# Mutations in a nanobody against a DUF4177 domain-containing protein

The starting design was a nanobody (VHH) modelled across helix and strand surfaces of its target, a DUF4177 domain-containing protein from Bacillota.

Target sequence: MAKRYKYESFTCINYDDMMETYNQMYAEDYQLIGYRLFKSSELYQKAVLTLYPRRKGVKKDGKGARSG

Starting design: QVQLVESGGGLVQAGGSLRLSCAASGSISKFNLFGWYRQAPGKERELVAAISSRGITAYADSVKGRFTISRDNAKNTVYLQMNSLKPEDTAVYYCNFLQYDFSSSILSENSYWGKGTPVTVSS

The binder's CDR1 and CDR2 loops reached the target's helix and the region around target Ile13 and Tyr44. CDR3 lay against target strand residues Phe10 and Thr11 and extended to Met25 and Tyr26. Numbering is sequential along each chain and follows no antibody scheme. All structures and binding effects described here were computed, not measured.

## Phe102Tyr

This mutation added a hydroxyl to CDR3 Phe102, which rested against target Met25 and Tyr26. The prediction read as a probable gain in affinity, and the mutation was carried forward. Tyr102 kept the contact with Tyr26 but left Met25, so a more polar ring may have suited this end of the helix.

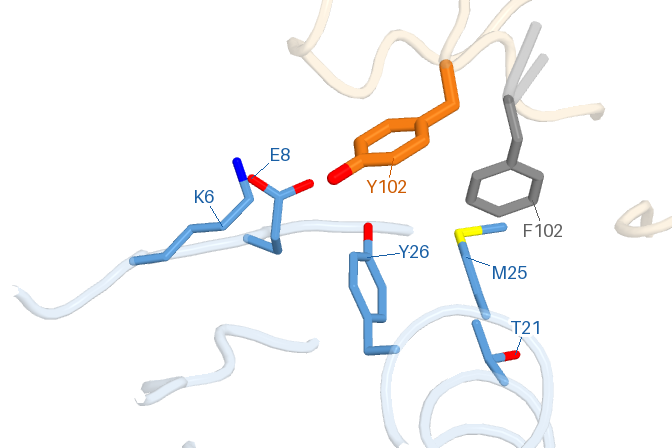
Phe102Tyr near target Met25 and Tyr26, with the old side chain gray, the new one orange and target residues blue. Each close-up shows one of several predicted models, with close polar atoms joined by dashes; the description keeps to bonds found in a majority of the models.

## Arg54Asn + Ile56Val

In CDR2, Arg54 touched target Glu20, and Ile56 touched target Ile13, Asp16 and Asp17. Put simply, the pair was predicted to make the binder stick more tightly, and it was retained. Asn54 stayed against Glu20 and hydrogen-bonded to target Asp17 and Thr21, while Val56 kept Ile13 and Asp17. The short amide's bonds to the helix plausibly helped, although this mutant did not separate the two mutations.

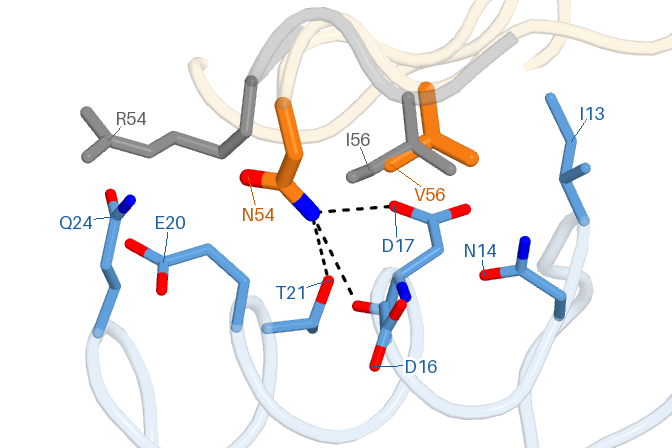
Arg54Asn + Ile56Val with target Ile13, Asp17, Glu20 and Thr21.

## Thr57Leu + Ala58Trp

CDR2 Thr57 only grazed target Ile13, and its neighbor Ala58 sat against target Leu43. The predicted effect on binding was strongly unfavorable, and both mutations were dropped. Leu57 remained marginal, Trp58 met Ile13 instead of Leu43, and binder Leu33 lost target Thr11. The indole may have been too bulky for a site that had held a methyl group.

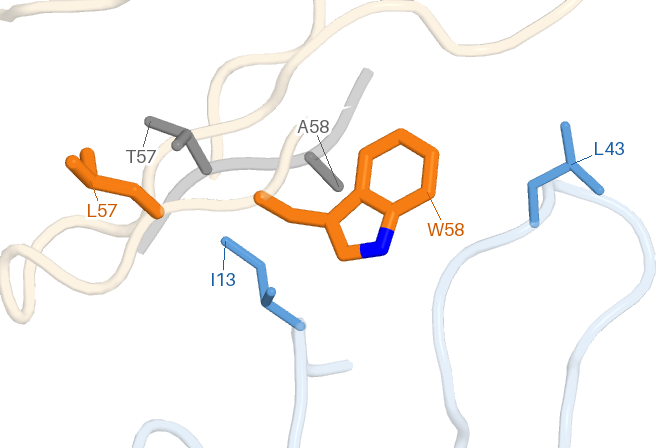
Thr57Leu + Ala58Trp with target Ile13 and Leu43.

## Phe31Ile + Asp101Gly

CDR1 Phe31 lay on target Thr21, Gln24 and Met25, whereas CDR3 Asp101 had no lasting partner. Predicted binding dropped relative to the best design so far, which stayed in place. Ile31 no longer reached Gln24, and Gly101 just brushed target Ser9. Binder Tyr100 and Glu109 lost hydrogen bonds to target Thr11, suggesting a looser hold on the strand.

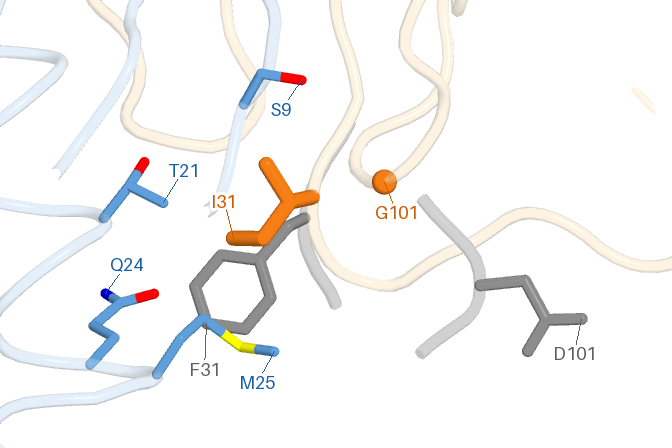
Phe31Ile + Asp101Gly with target Ser9, Thr21, Gln24 and Met25.

## Ser105Asp

This mutation placed a negative charge at CDR3 Ser105, which did not consistently touch the target. The model indicated probably no real difference in affinity, and serine was kept. Asp105 hydrogen-bonded through its backbone to target Lys6, a bond that perhaps did little more than replace one to water.

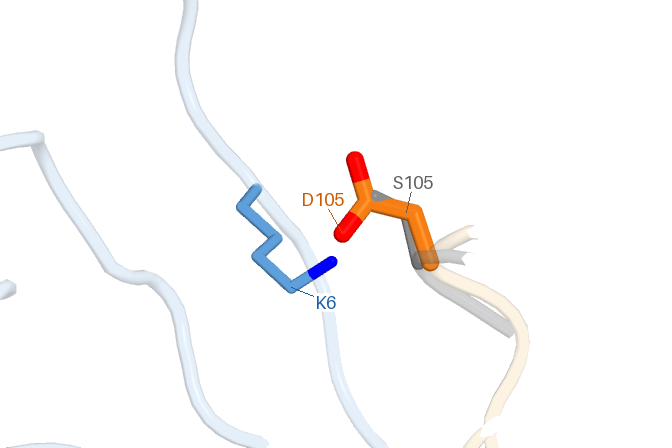
Ser105Asp beside target Lys6.

## Phe31Ile + Asn110Tyr

Binder Phe31, against target Thr21, Gln24 and Met25, was mutated along with CDR3 Asn110, which lacked a stable contact. In short, the mutant was expected to stick about as before, and it was not adopted. Ile31 held Thr21 and Met25, and Tyr110 found no partner. The contact with Gln24 therefore appeared dispensable.

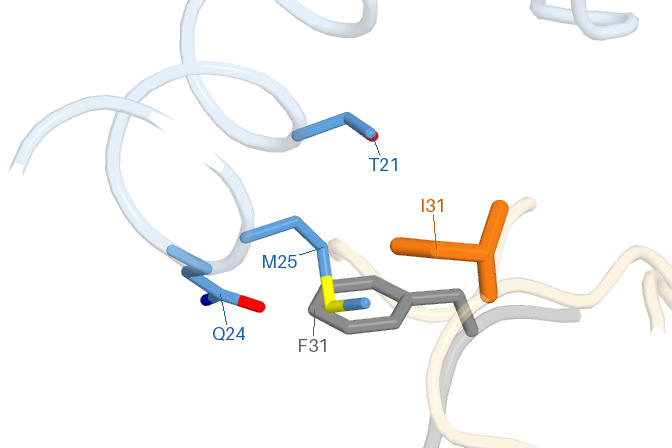
Phe31Ile with target Thr21, Gln24 and Met25.

## Phe31Ile + Asp101Gly + Ser108Thr

The mutation of helix-facing Phe31 was next combined with changes at CDR3 Asp101 and Ser108, neither of which engaged the target steadily. The computed effect on binding was favorable, and this became the best design so far.

Ile31 touched target Thr21 and Met25, while Gly101 and Thr108 stayed unengaged. Binder Lys30 gained Met25 and binder Tyr102 gained packing and a hydrogen bond with target Glu8, although binder Glu109 lost its bond to target Thr11. Because the other two mutations had been unfavorable as a pair, Ser108Thr made the difference in this background, possibly by altering the shape of CDR3.

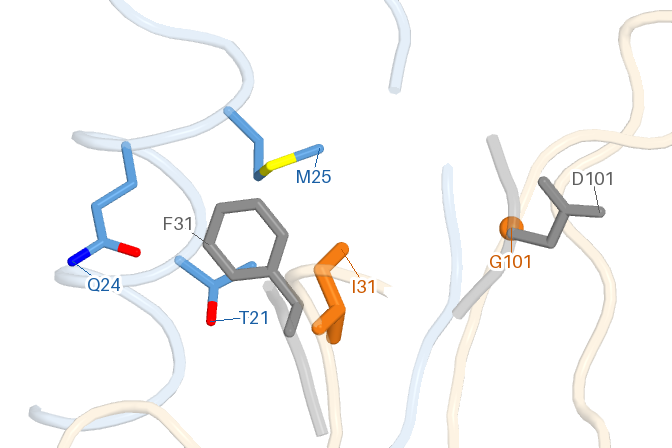
Phe31Ile and Asp101Gly with target Thr21, Gln24 and Met25.

## Leu33Trp + Ala58Val + Leu98Ile

CDR1 Leu33 nestled among target Thr11, Cys12, Ile13 and Tyr44. Binder Ala58 touched target Leu43, and CDR3 Leu98 shared Thr11 and Tyr44. Modelled binding fell sharply, and the mutant was discarded. It could not be placed reliably on the target, so there were no new contacts to interpret. Crowding by tryptophan was one possible cause.

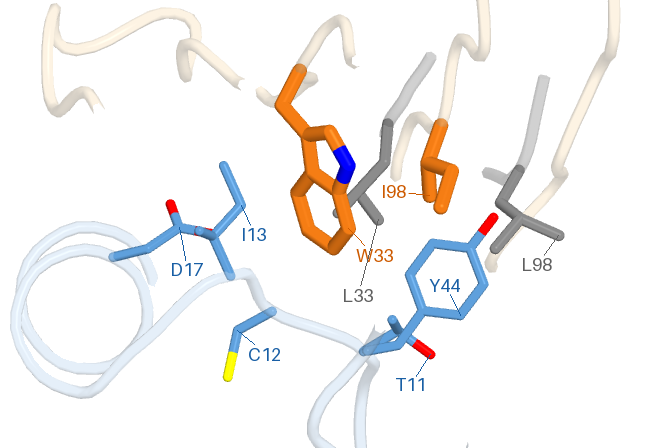
Leu33Trp and Leu98Ile with target Thr11, Cys12, Ile13 and Tyr44.

## Phe34Arg + Val56Thr + Leu107Phe

In the binder, Phe34 skimmed target Tyr44, Val56 touched target Ile13 and Asp17, and Leu107 lay on target Glu8 and Phe10. The prediction pointed to a large loss in affinity, and none of the mutations was kept. Arg34 remained peripheral, Thr56 lost Asp17, and Phe107 exchanged Glu8 for target Met25. Binder Lys30 and Ile31 lost their helix contacts, suggesting that CDR1 had been displaced.

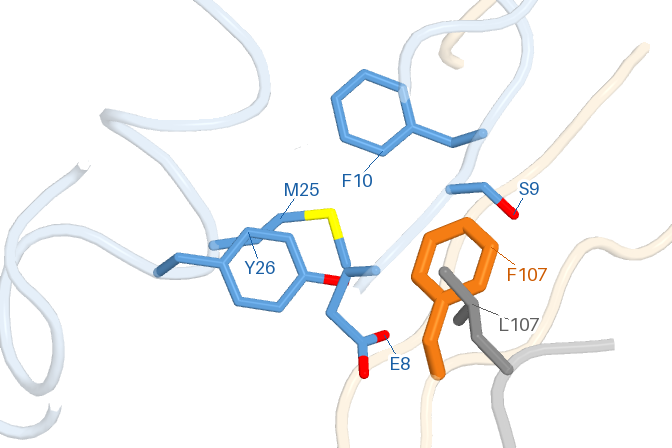
Leu107Phe with target Glu8, Phe10 and Met25.

## Leu33Ala + Val56Phe + Leu98Asp

Both binder leucines covered target Thr11 and Tyr44, with Leu33 also reaching target Cys12 and Ile13. Binder Val56 met Ile13 and target Asp17. Put simply, the mutant was predicted to stick far less tightly, and it was set aside.

Ala33 kept only Tyr44, Phe56 added target Asp16, and Asp98 hydrogen-bonded to Thr11. The binder shifted, and its Lys30 and Ile31 left the helix. The new polar contacts probably could not replace the lost hydrophobic packing.

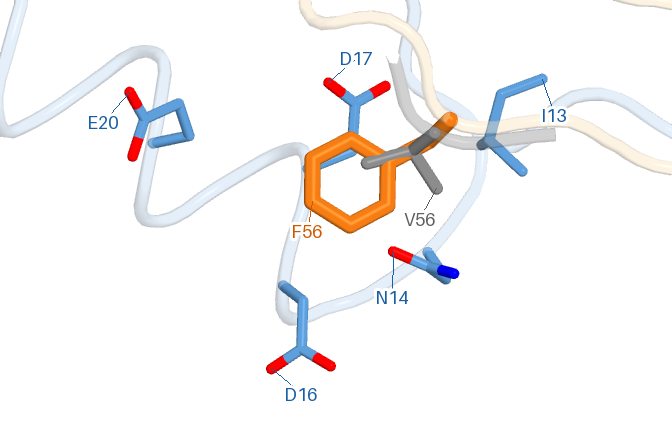
Val56Phe with target Ile13, Asp16 and Asp17.

## Asn54Lys + Leu98Tyr + Leu107Tyr

Binder Asn54 hydrogen-bonded to target Asp17 and Thr21. In CDR3, Leu98 touched target Thr11 and Tyr44, and Leu107 touched target Glu8 and Phe10. The computed effect on binding was strongly unfavorable, so the set was dropped.

Lys54 lay against target Glu20 and Gln24 without the former bonds, Tyr98 kept the same partners, and Tyr107 moved to target Met25 and Tyr26. Binder Tyr100 and Tyr102 also lost hydrogen bonds, so anchoring probably suffered on both helix and strand.

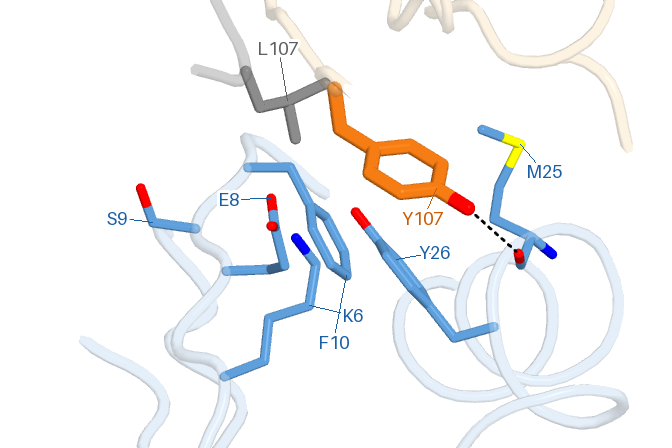
Leu107Tyr with target Glu8, Phe10, Met25 and Tyr26.

## Leu107His

Binder Leu107, resting on target Glu8 and Phe10, was then mutated alone. Predicted binding declined, and leucine was retained. His107 hydrogen-bonded to Glu8 and the backbone of target Tyr7 but left Phe10, while binder Glu109 lost its salt bridge to target Lys46. Nonpolar packing across this strand seemed to be worth more than the added bonds.

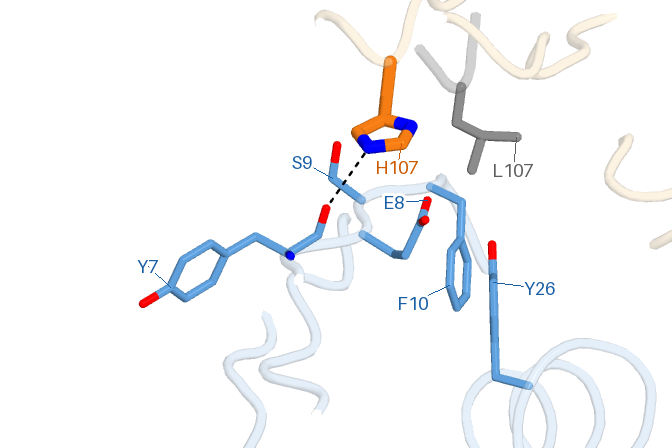
Leu107His with target Tyr7, Glu8 and Phe10.

## Leu33Ile + Asn54Arg

Binder Leu33 contacted target Thr11, Cys12, Ile13 and Tyr44, and binder Asn54 bonded to target Asp17 and Thr21. The modelled result was a probable large loss in affinity, and neither mutation was adopted. Ile33 lost Thr11, while Arg54 formed a salt bridge with target Glu20 and a hydrogen bond to the backbone of target Asp16. These apparently did not compensate for the packing and helix bonds given up.

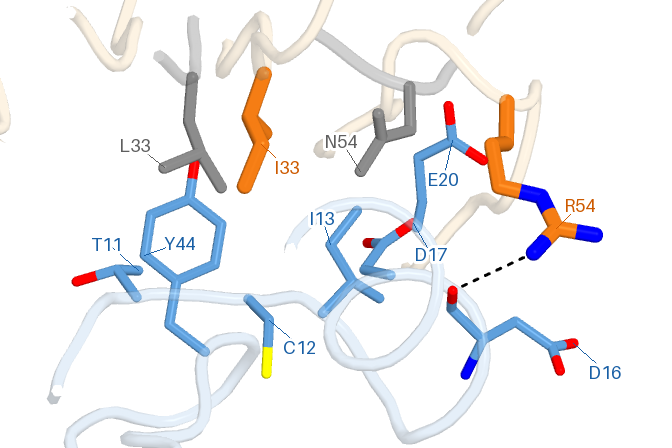
Leu33Ile + Asn54Arg with target Thr11, Ile13, Asp16, Glu20 and Tyr44.

## Tyr100Val

CDR3 Tyr100 lay against target Phe10 and Thr11 and hydrogen-bonded to the latter, including its backbone. Stated plainly, valine was predicted to make the binder stick less tightly, and tyrosine stayed. Val100 touched only Phe10, and binder Tyr102 and Leu107 lost packing on the strand. Tyrosine likely both held Thr11 and supported its neighbors in the loop.

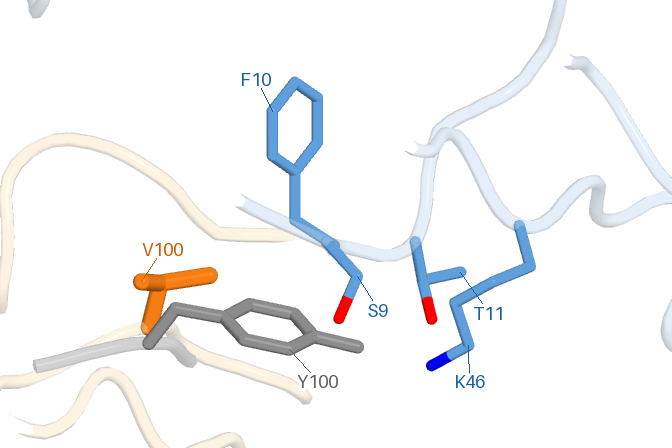
Tyr100Val with target Phe10 and Thr11.

## Asn54Arg

This mutation restored the starting arginine in place of binder Asn54, the hydrogen-bond partner of target Asp17 and Thr21. Its predicted effect on binding was strongly unfavorable, and asparagine was kept. Arg54 touched target Glu20 and bonded to target Gln24 instead. This mutant isolated position 54 and supported the inference that the bonds to Asp17 and Thr21 mattered more than positive charge near the acidic helix.

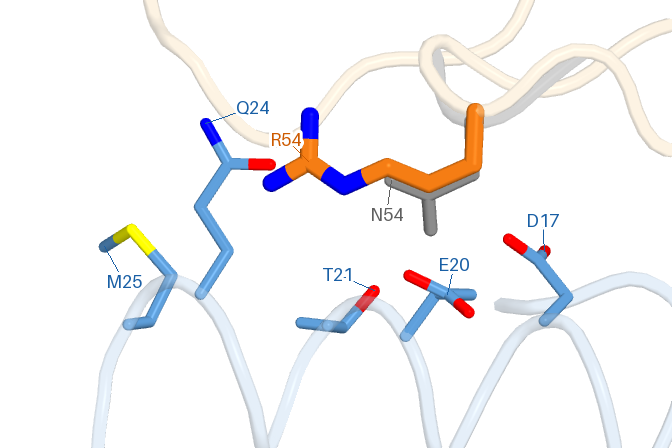
Asn54Arg with target Asp17, Glu20, Thr21 and Gln24.

## Asn54Arg + Gly55Leu + Tyr100Ile

In the binder, Asn54 bonded to the target helix, Gly55 had no persistent contact, and Tyr100 held target Phe10 and Thr11. Computed binding fell steeply, leaving the best design so far unchanged. Arg54 lay on target Asp16 and Glu20 without hydrogen bonds, Leu55 found no partner, and Ile100 kept only Phe10. The result was consistent with the earlier single mutations at positions 54 and 100, while the role of Gly55Leu remained unresolved.

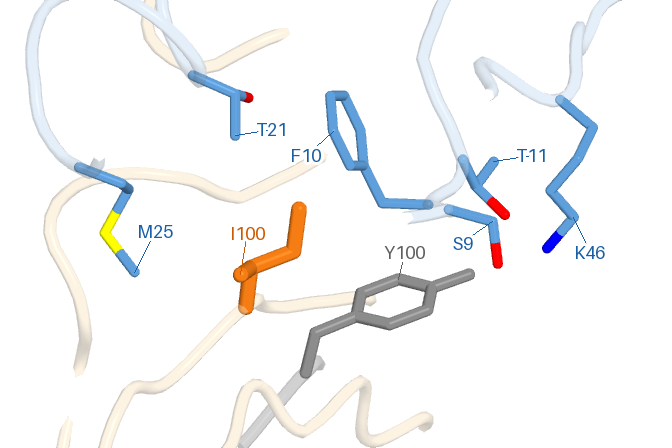
Tyr100Ile with target Phe10 and Thr11.

## The final design and what the target favored

The best design overall carried Phe31Ile + Arg54Asn + Ile56Val + Asp101Gly + Phe102Tyr + Ser108Thr. It was predicted to bind far better than the starting design, with a confidently modelled interface.

Final design: QVQLVESGGGLVQAGGSLRLSCAASGSISKINLFGWYRQAPGKERELVAAISSNGVTAYADSVKGRFTISRDNAKNTVYLQMNSLKPEDTAVYYCNFLQYGYSSSILTENSYWGKGTPVTVSS

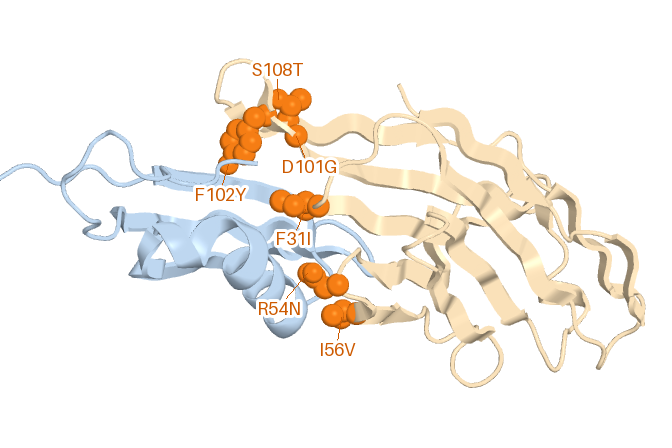
The final complex, with the target pale blue, the binder pale orange and side chains that differ from the start as orange spheres.

On the target's helix, the predictions favored a short, neutral amide at binder position 54, hydrogen-bonded to target Asp17 and Thr21, with binder Val56 and Ile31 packing nearby. Along the strand, they favored binder Tyr100 bonded to target Thr11, binder Tyr102 bridging target Glu8 and Tyr26, and aliphatic binder Leu107 over target Glu8 and Phe10. Around target Thr11, Leu43 and Tyr44, they favored keeping leucines at binder positions 33 and 98 and a small residue at 58, although that evidence came only from combined mutations.

The predictions disfavored long cationic side chains at binder position 54, branched aliphatic ones at 100 and rings at 107. New hydrogen bonds or salt bridges generally did not pay when they came at the cost of these anchoring contacts.